The site on this helix-turn-helix domain-containing protein from Lactobacillales posed a mixed chemical problem: a binder had to cover aromatic and proline side chains while also satisfying the charged groups and exposed backbone around them. The binder was an antibody Fv, numbered sequentially along each chain. Its residues are marked VH or VL, and all others belong to the target. Every structure and binding effect described here was computed, not measured.

Target sequence: MESLQVQLPNDLREATKTMIGDALSEAIKDVQNKNSFPPYLNKGEASAYCGVSRGVFNAWLKKYDIPTIQIDGVSRFRRKALDEFMQQHEK

Starting Fv: VH: EVKLLESGGGLVQPGGSQKLSCAASGFEFPFFTMSWVRQAPGKGLEWIGEIDTFSFTINYTPSLKDKFIISRDNAKNTLYLQMSKVRSEDTALYYCARQLRKRLEYWGQGTTLTVSS VL: DIVMTQAAFSNPVTLGTSASISCRSSKSLDGLDGDTYLYWYLQKPGQSPQLLIYQATERFSGVPDRFSSSGSGTDFTLRISRVEAEDVGVYYCAQHLSLPMTFGGGTKLEIK

Predicted complex (target, then binder):
């Protein structure tokens, strides 16, 4: 009689742990690469998010009223507003 | 040249509704915050509210929040103020203004709303 | 709400002399960003308001250099160094540091 008693042997458990660890590491890298910017950015982060120098971003701010959130004179840029700003200038 | 032209004023009955328009030209309307300000006869200026460039945020003077609705149509370069349940104290000259970094740089000529008793 | 206070009338002035208009806020208008969120608007008789000064000291485009503004915190002054007949009107200070934006009651400039 061949009863396949598959207890998770130590080798299978270790292989499973390694695969889960590898998959988790890849998922963390993917999240880190995709979401390197917070949903509310300061000016330096906003210029970097748009892929321009601080000077170019300042010129945009002088010309356009890019939406900001202001609390007691501290400004933050909503990431979705930067996305919309960039999208509205696409050809 | 920046131009703002308000319209839609006139005589309304107390408890009625009215929609004001502000037609914009001479600038890239979608990229500016727009504001409404009113002035009762013989009185000073009162800020009503503002709507940002992509309508992410609409802010109101708190006492007016449930009476007024600000909207915009960027395809038509037009700002709107919807008013409901108007009262005699809403009789005023209503201005729209183009805003850049918190300053109201350009103002329209205003449109008069008169609420009869 | 930040209350903006100004006198309803300035002292009448002679053409060619200087005038000063004061404004006080109930809270500091100095932002954490180092800017001051005080604004001056002029409403000439029968006209819409027009921007004169932003960020407490900066003249808007086309505003003559005889207009100047000073102050920080809660106390502000608009000065007109050589008053002309076209300067007649009501001067409003305003704050836009905190919502809602608020205006002073306006100061009427009168010529003797």
């Amino acid at each position: 009689m061949e009863s396949l008693q598959v207890q998770l042997p130590n080798d299978l458990r270790e292989a499973t742990k390694t695969m889960i660890g590898d998959a988790l590491s890849e998922a963390i890298k993917d999240v880190q690469n995709k979401n390197s910017f917070p949903p509310y950015l300061n000016k330096g982060e906003a210029s970097a998010y748009c892929g321009v120098s601080r000077g170019v971003f300042n010129a945009w701010l002088k010309k356009y009223d890019i939406p900001t959130i202001q609390i007691d004179g501290v400004s933050r840029f909503r990431r979705k507003a930067l996305d919309e700003f960039m999208q509205q200038h696409e050809k | 040249e920046v131009k703002l032209l308000e319209s839609g004023g006139g005589l309304v009955q107390p408890g009625g509704s009215q929609k004001l328009s502000c037609a914009a030209s001479g600038f890239e309307f979608p990229f500016f915050t727009m504001s409404w300000v009113r002035q009762a006869p013989g009185k000073g200026l009162e800020w009503i509210g503002e709507i940002d460039t992509f309508s992410f945020t609409i802010n109101y003077t708190p006492s007016l929040k449930d009476k007024f609705i600000i909207s915009r149509d960027n395809a038509k370069n037009t700002l709107y103020l919807q008013m409901s349940k108007v009262r005699s104290e809403d009789t005023a000259l209503y201005y729209c203004a183009r805003q850049l970094r918190k300053r109201l740089e350009y103002w329209g000529q205003g449109t008069t709303l008169t609420v009869s008793s | 709400d930040i209350v903006m206070t100004q006198a309803a009338f300035s002292n009448p002035v002679t053409l060619g002399t200087s005038a000063s208009i004061s404004c006080r806020s109930s809270k500091s208008l100095d932002g954490l960003d180092g800017d001051t969120y005080l604004y001056w608007y002029l409403q000439k008789p029968g006209q819409s308001p027009q921007l004169l000064i932003y960020q407490a000291t900066e003249r808007f485009s086309g505003v003559p250099d005889r207009f100047s503004s000073s102050g920080s915190g809660t106390d502000f002054t608009l000065r007109i160094s050589r008053v002309e007949a076209e300067d007649v009107g009501v001067y409003y200070c305003a704050q836009h540091l905190s919502l809602p934006m608020t205006f002073g009651g306006g100061t009427k400039l009168e010529i003797k």

In the starting model, VH Phe31 lay against target Tyr64, Phe85, Gln88 and His89, while VH Phe54 covered Pro67, Glu84, Phe85 and Gln88. Target Asp65 formed hydrogen bonds with VH Thr33 and the backbones of VH Phe31 and VH Arg101. The VL loops met target Asp72 through Val74. Each variant was built from, and compared with, the best design so far, called the template.

The VH R101K variant ranked level with the starting design, which remained the template. Lysine kept both the positive charge and the backbone hydrogen bond to target Asp65, a bond that needs no particular side chain.

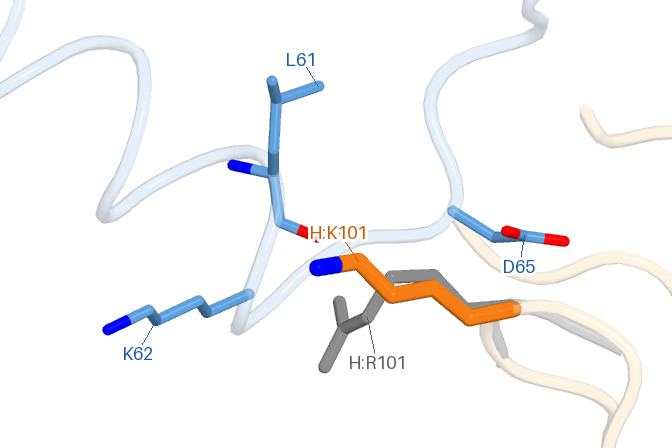
VH R101K is overlaid near target Leu61, Lys62 and Asp65, with the old side chain gray, the new one orange and target residues blue. In every panel, a dashed line is a polar contact in that particular model; only those that persist from model to model count as bonds in the text.

VL Y37V also left the ranking about the same and was not kept. Valine lost the tyrosine's contact with target Gly73. VL Leu32 picked up Gly73 instead, but gave up its Asp72 backbone bond and Val74 contact, and VH Lys102 left Gln70.

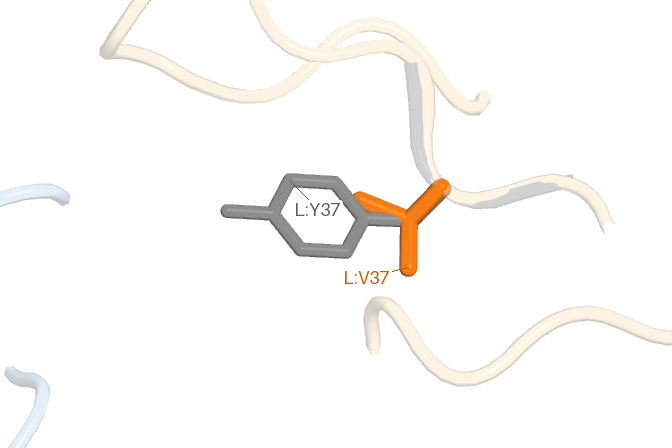
VL Y37V is overlaid, with no target residue close enough to draw.

VH T53A produced a large predicted gain, and this variant became the template. Threonine had touched target Asp65 and Pro67, whereas alanine touched only Pro67. Elsewhere, VL Tyr37 gained a hydrogen bond to Gln70. Removing a branched, polar side chain may have relieved crowding and let the Fv settle more closely.

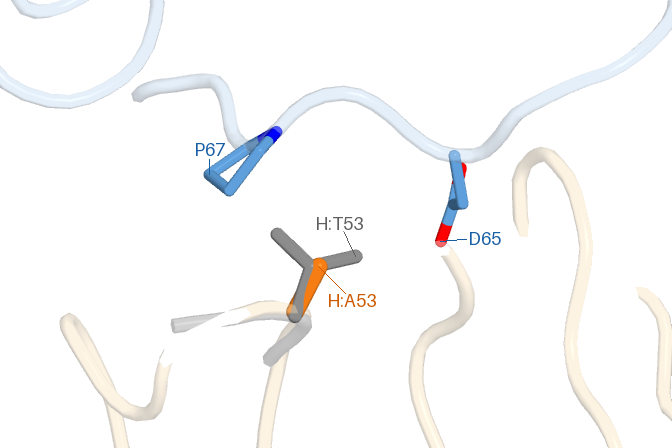
VH T53A is overlaid beside target Asp65 and Pro67.

At the same position, VH A53W ranked far lower. Alanine had fitted against target Pro67, but the tryptophan variant could not be placed reliably on the target, suggesting too little room for an indole ring.

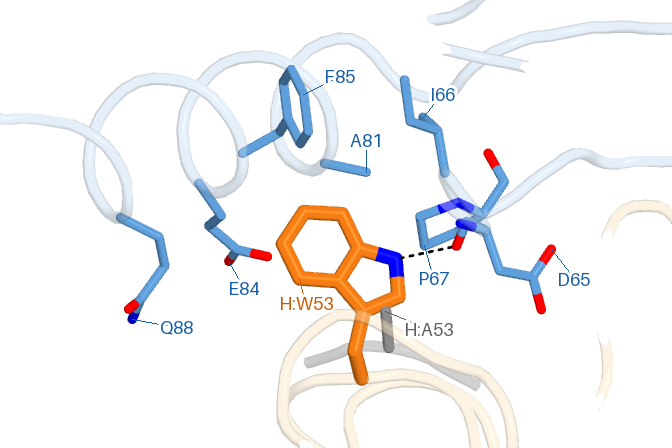
VH A53W is shown with target Asp65, Pro67, Phe85 and their neighbors.

VL Y37F was predicted to improve binding and joined VH T53A in the template. Without the hydroxyl, the ring traded a hydrogen bond to target Gln70 for packing against Gln70 and Gly73. The VL Leu97 backbone gained a bond to Gln70, while VH Arg101 lost one to the Lys62 backbone and VL Asp33 left Gly73. Ring packing, with another polar partner for Gln70, apparently outweighed these losses.

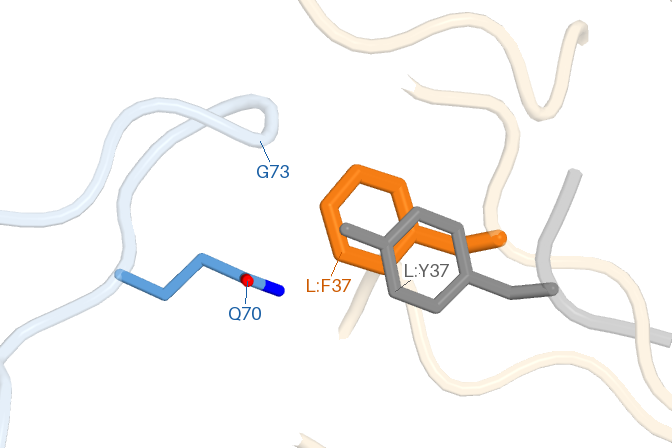
VL Y37F is shown beside target Gln70 and Gly73.

VH L100R ranked worse and was set aside. Arginine preserved leucine's contacts with target Tyr64 and Asp65, touched Lys62, and bonded to the backbones of Leu61 and Lys62. However, VH Arg101 lost its own bond to Leu61. The adjacent arginines may have competed for the same carbonyls, so the added contacts brought no net benefit.

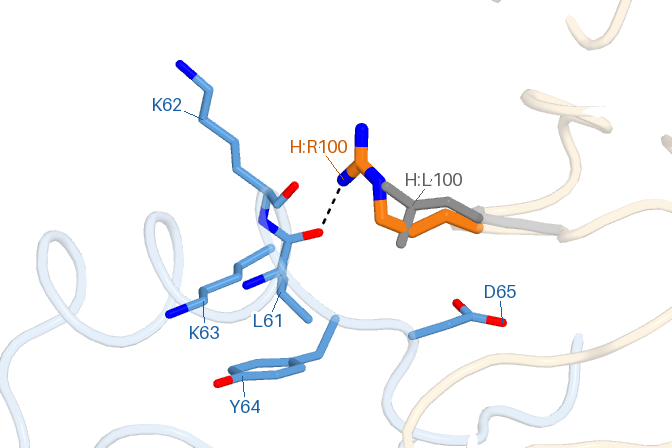
VH L100R is shown along target Leu61 through Asp65.

A large predicted loss followed VH F54I. Phenylalanine had spanned target Pro67, Glu84, Phe85 and Gln88, and with isoleucine no dependable complex emerged. Hydrophobicity alone seemed insufficient without the reach and flat face of the ring.

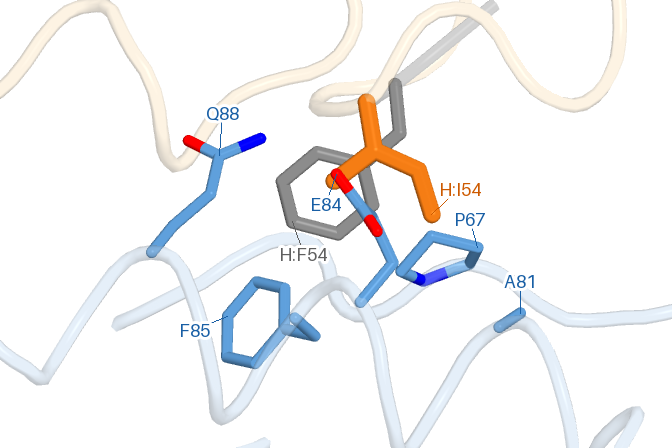
VH F54I is shown among target Pro67, Glu84, Phe85 and Gln88.

The VH L100P variant was far inferior by the score. Leucine had rested on target Tyr64 and Asp65, whereas proline left the binding arrangement uncertain. Its constrained backbone may have distorted the loop that also carried VH Arg101.

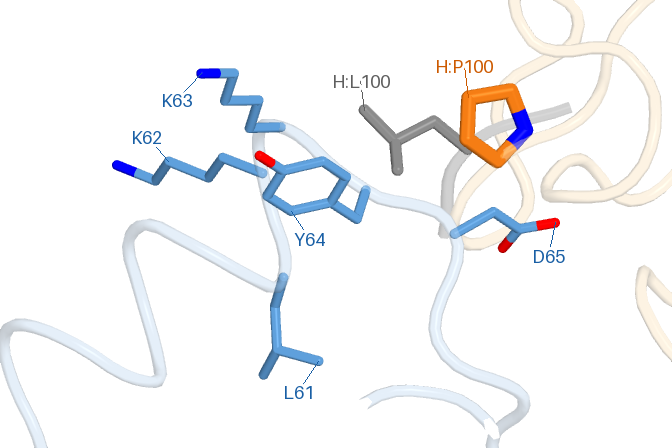
VH L100P is shown with target Leu61 through Asp65.

VH R101E was predicted to impair binding severely. The backbone bond to target Asp65 survived, but the bond that arginine made to the Leu61 backbone in this template disappeared. Glutamate cannot donate that bond and was probably repelled by Asp65. Together with the earlier tolerance of lysine, this suggested a preference for positive charge.

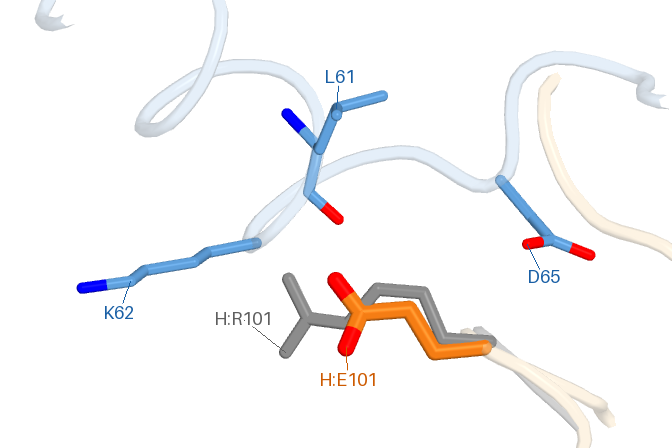
VH R101E is overlaid near target Leu61, Lys62 and Asp65.

VL H96P made no appreciable difference to the ranking, so the template stood. The backbone hydrogen bond to target Gln70 persisted with proline, although VH Lys102 and VL Phe37 no longer lay against that glutamine.

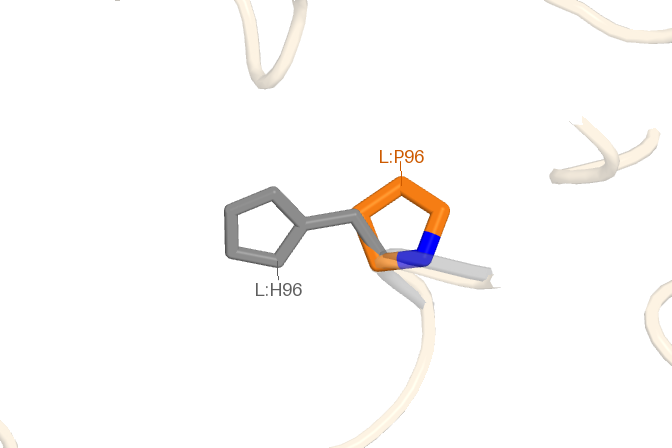
VL H96P is shown, with no target residue within drawing range.

VL H96L was likewise neutral and was not adopted. Leucine retained the same bond to target Gln70, implying that this position contributed mainly through its backbone.

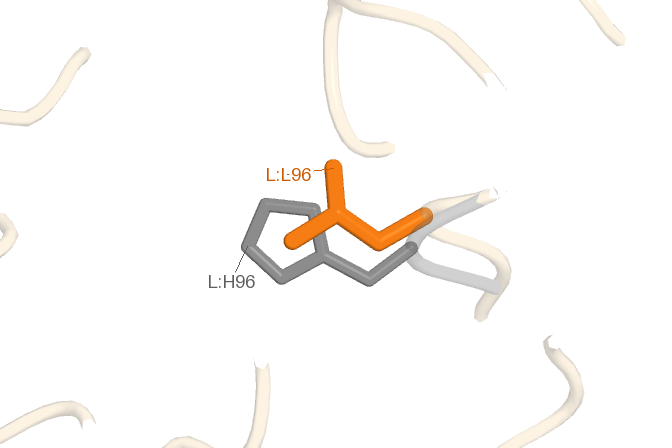
VL H96L is shown, with no target residue near enough to include.

VH F54P ranked far worse than the template. The aromatic contacts with target Pro67, Glu84, Phe85 and Gln88 gave way to a poorly defined complex. As with isoleucine, loss of the ring was a likely cause, perhaps compounded by backbone strain.

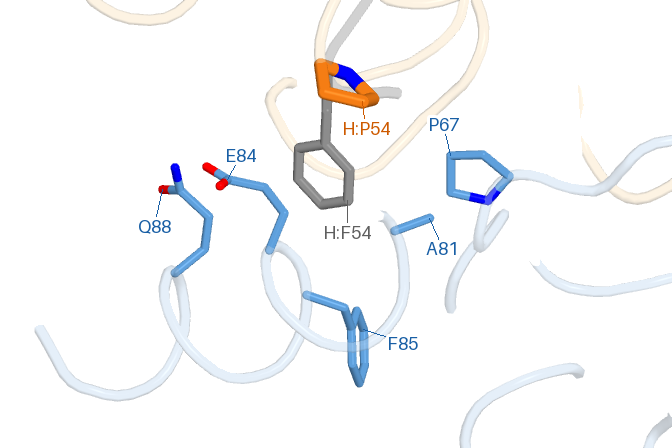
VH F54P is laid onto the template's pose near target Pro67, Glu84, Phe85 and Gln88.

With VH A53K, the predicted loss was again large. No trustworthy placement was found once lysine replaced the methyl group beside target Pro67. Threonine, tryptophan and lysine had all ranked well below alanine, consistent with a tight space that suited a small side chain.

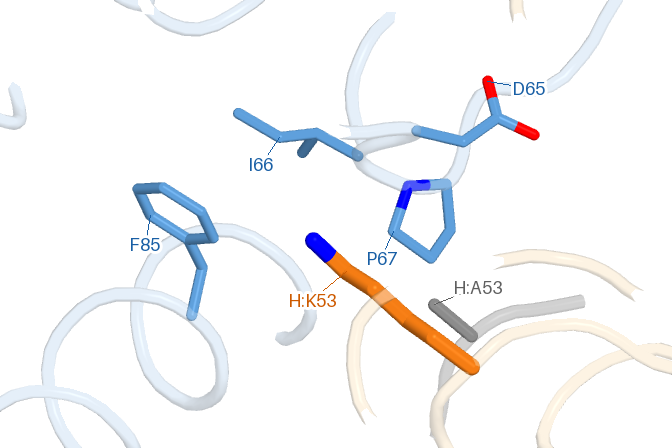
VH A53K is laid onto the template's pose near target Asp65, Ile66, Pro67 and Phe85.

VH R101F ranked far lower. Arginine had bonded to target Leu61 and Asp65, but the phenylalanine variant had no well-supported binding mode. A neutral ring offers neither a positive charge nor a side-chain hydrogen bond donor, features that arginine and lysine shared and that probably mattered here.

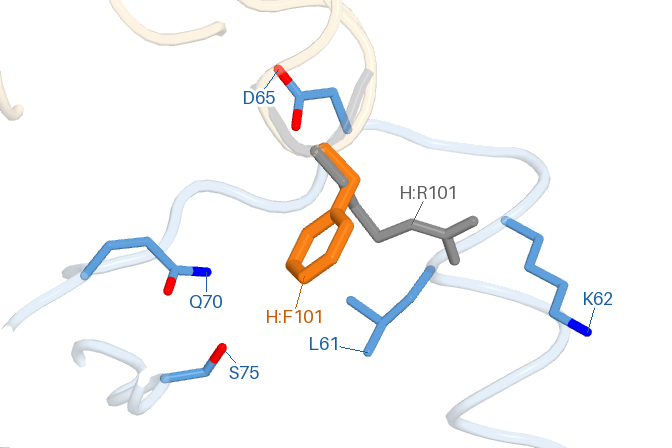
VH R101F is shown with target Leu61, Lys62, Asp65, Gln70 and Ser75.

The VL L32K variant roughly tied with the template and was not carried forward. Lysine touched target Asp72 and Gly73 but lacked leucine's Asp72 backbone bond and Val74 contact. Across the interface, VH gained contacts with Lys62, Lys63 and Ala81 and lost others with Arg78, Glu84 and Gln88. These shifts may have offset one another.

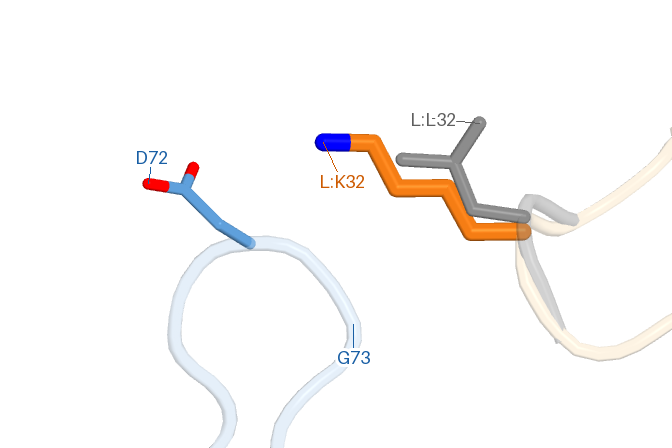
VL L32K is overlaid beside target Asp72 and Gly73.

VH T33S ranked higher and entered the template. Serine kept threonine's hydrogen bond to target Asp65, while VH Phe32 lost contact with Tyr64 and VH Phe54 with Gln88. The contacts did not explain the gain, although dropping a methyl group might have allowed the hydroxyl a better approach to Asp65.

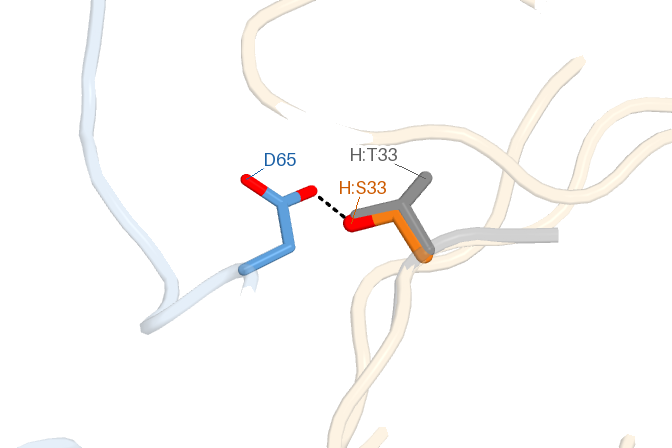
VH T33S is shown beside target Asp65.

VH F31S was inferior by the score and was discarded. Serine retained the Tyr64 contact and the backbone bond with target Asp65, and formed a hydrogen bond to Gln88, but the ring's packing against Phe85, Gln88 and His89 was gone. VH Glu28 gained a bond to His89, whereas VH Phe56 left Pro67, and VL Phe37 and VL His96 left Gln70. The new polar bonds apparently did not repay the lost packing.

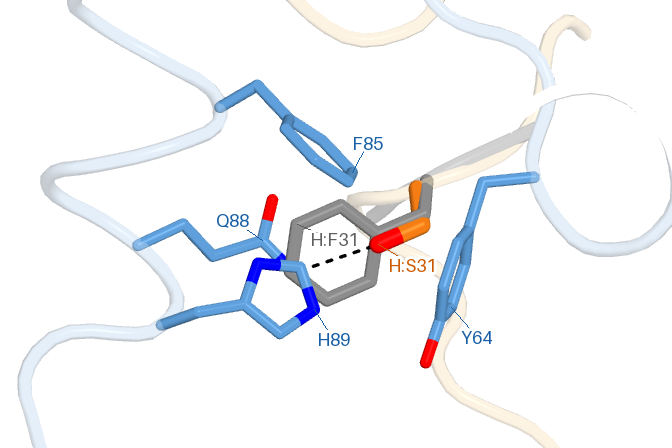
VH F31S is shown among target Tyr64, Phe85, Gln88 and His89.

The best design overall combined VH T53A, VL Y37F and VH T33S, each of which trimmed a side chain. It ranked far higher than the starting Fv, and its interface was modelled with confidence.

Final Fv: VH: EVKLLESGGGLVQPGGSQKLSCAASGFEFPFFSMSWVRQAPGKGLEWIGEIDAFSFTINYTPSLKDKFIISRDNAKNTLYLQMSKVRSEDTALYYCARQLRKRLEYWGQGTTLTVSS VL: DIVMTQAAFSNPVTLGTSASISCRSSKSLDGLDGDTFLYWYLQKPGQSPQLLIYQATERFSGVPDRFSSSGSGTDFTLRISRVEAEDVGVYYCAQHLSLPMTFGGGTKLEIK

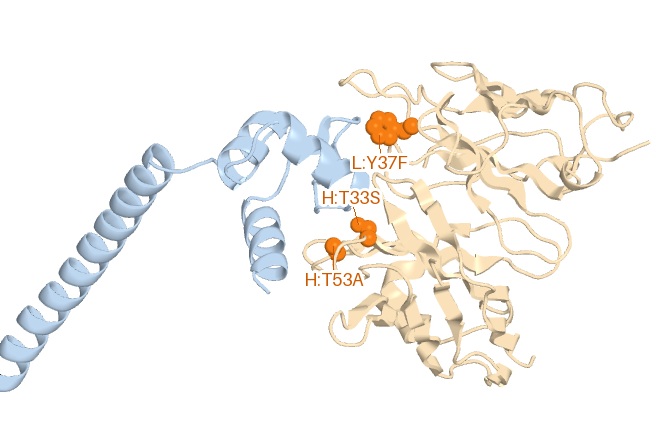
The final complex is shown with the target pale blue, the binder pale orange, and the side chains from VH T33S, VH T53A and VL Y37F as orange spheres.

For this target, the predictions favored aromatic rings at VH 31 and VH 54 over the surface formed by Tyr64, Pro67 and Phe85, with a small alanine at VH 53 beside Pro67. Around target Asp65, they favored a small hydroxyl side chain at VH 33, leucine at VH 100 and a positive residue at VH 101. Phenylalanine was preferred at VL 37, against Gln70 and Gly73, while VL 32 and VL 96 tolerated the replacements tried. VH Phe56 and VH Thr57 engaged target Arg78, but their preferences went untested. The predictions disfavored bulk at VH 53, loss of the ring at VH 31 or VH 54, arginine or proline at VH 100, and an acidic or aromatic residue at VH 101.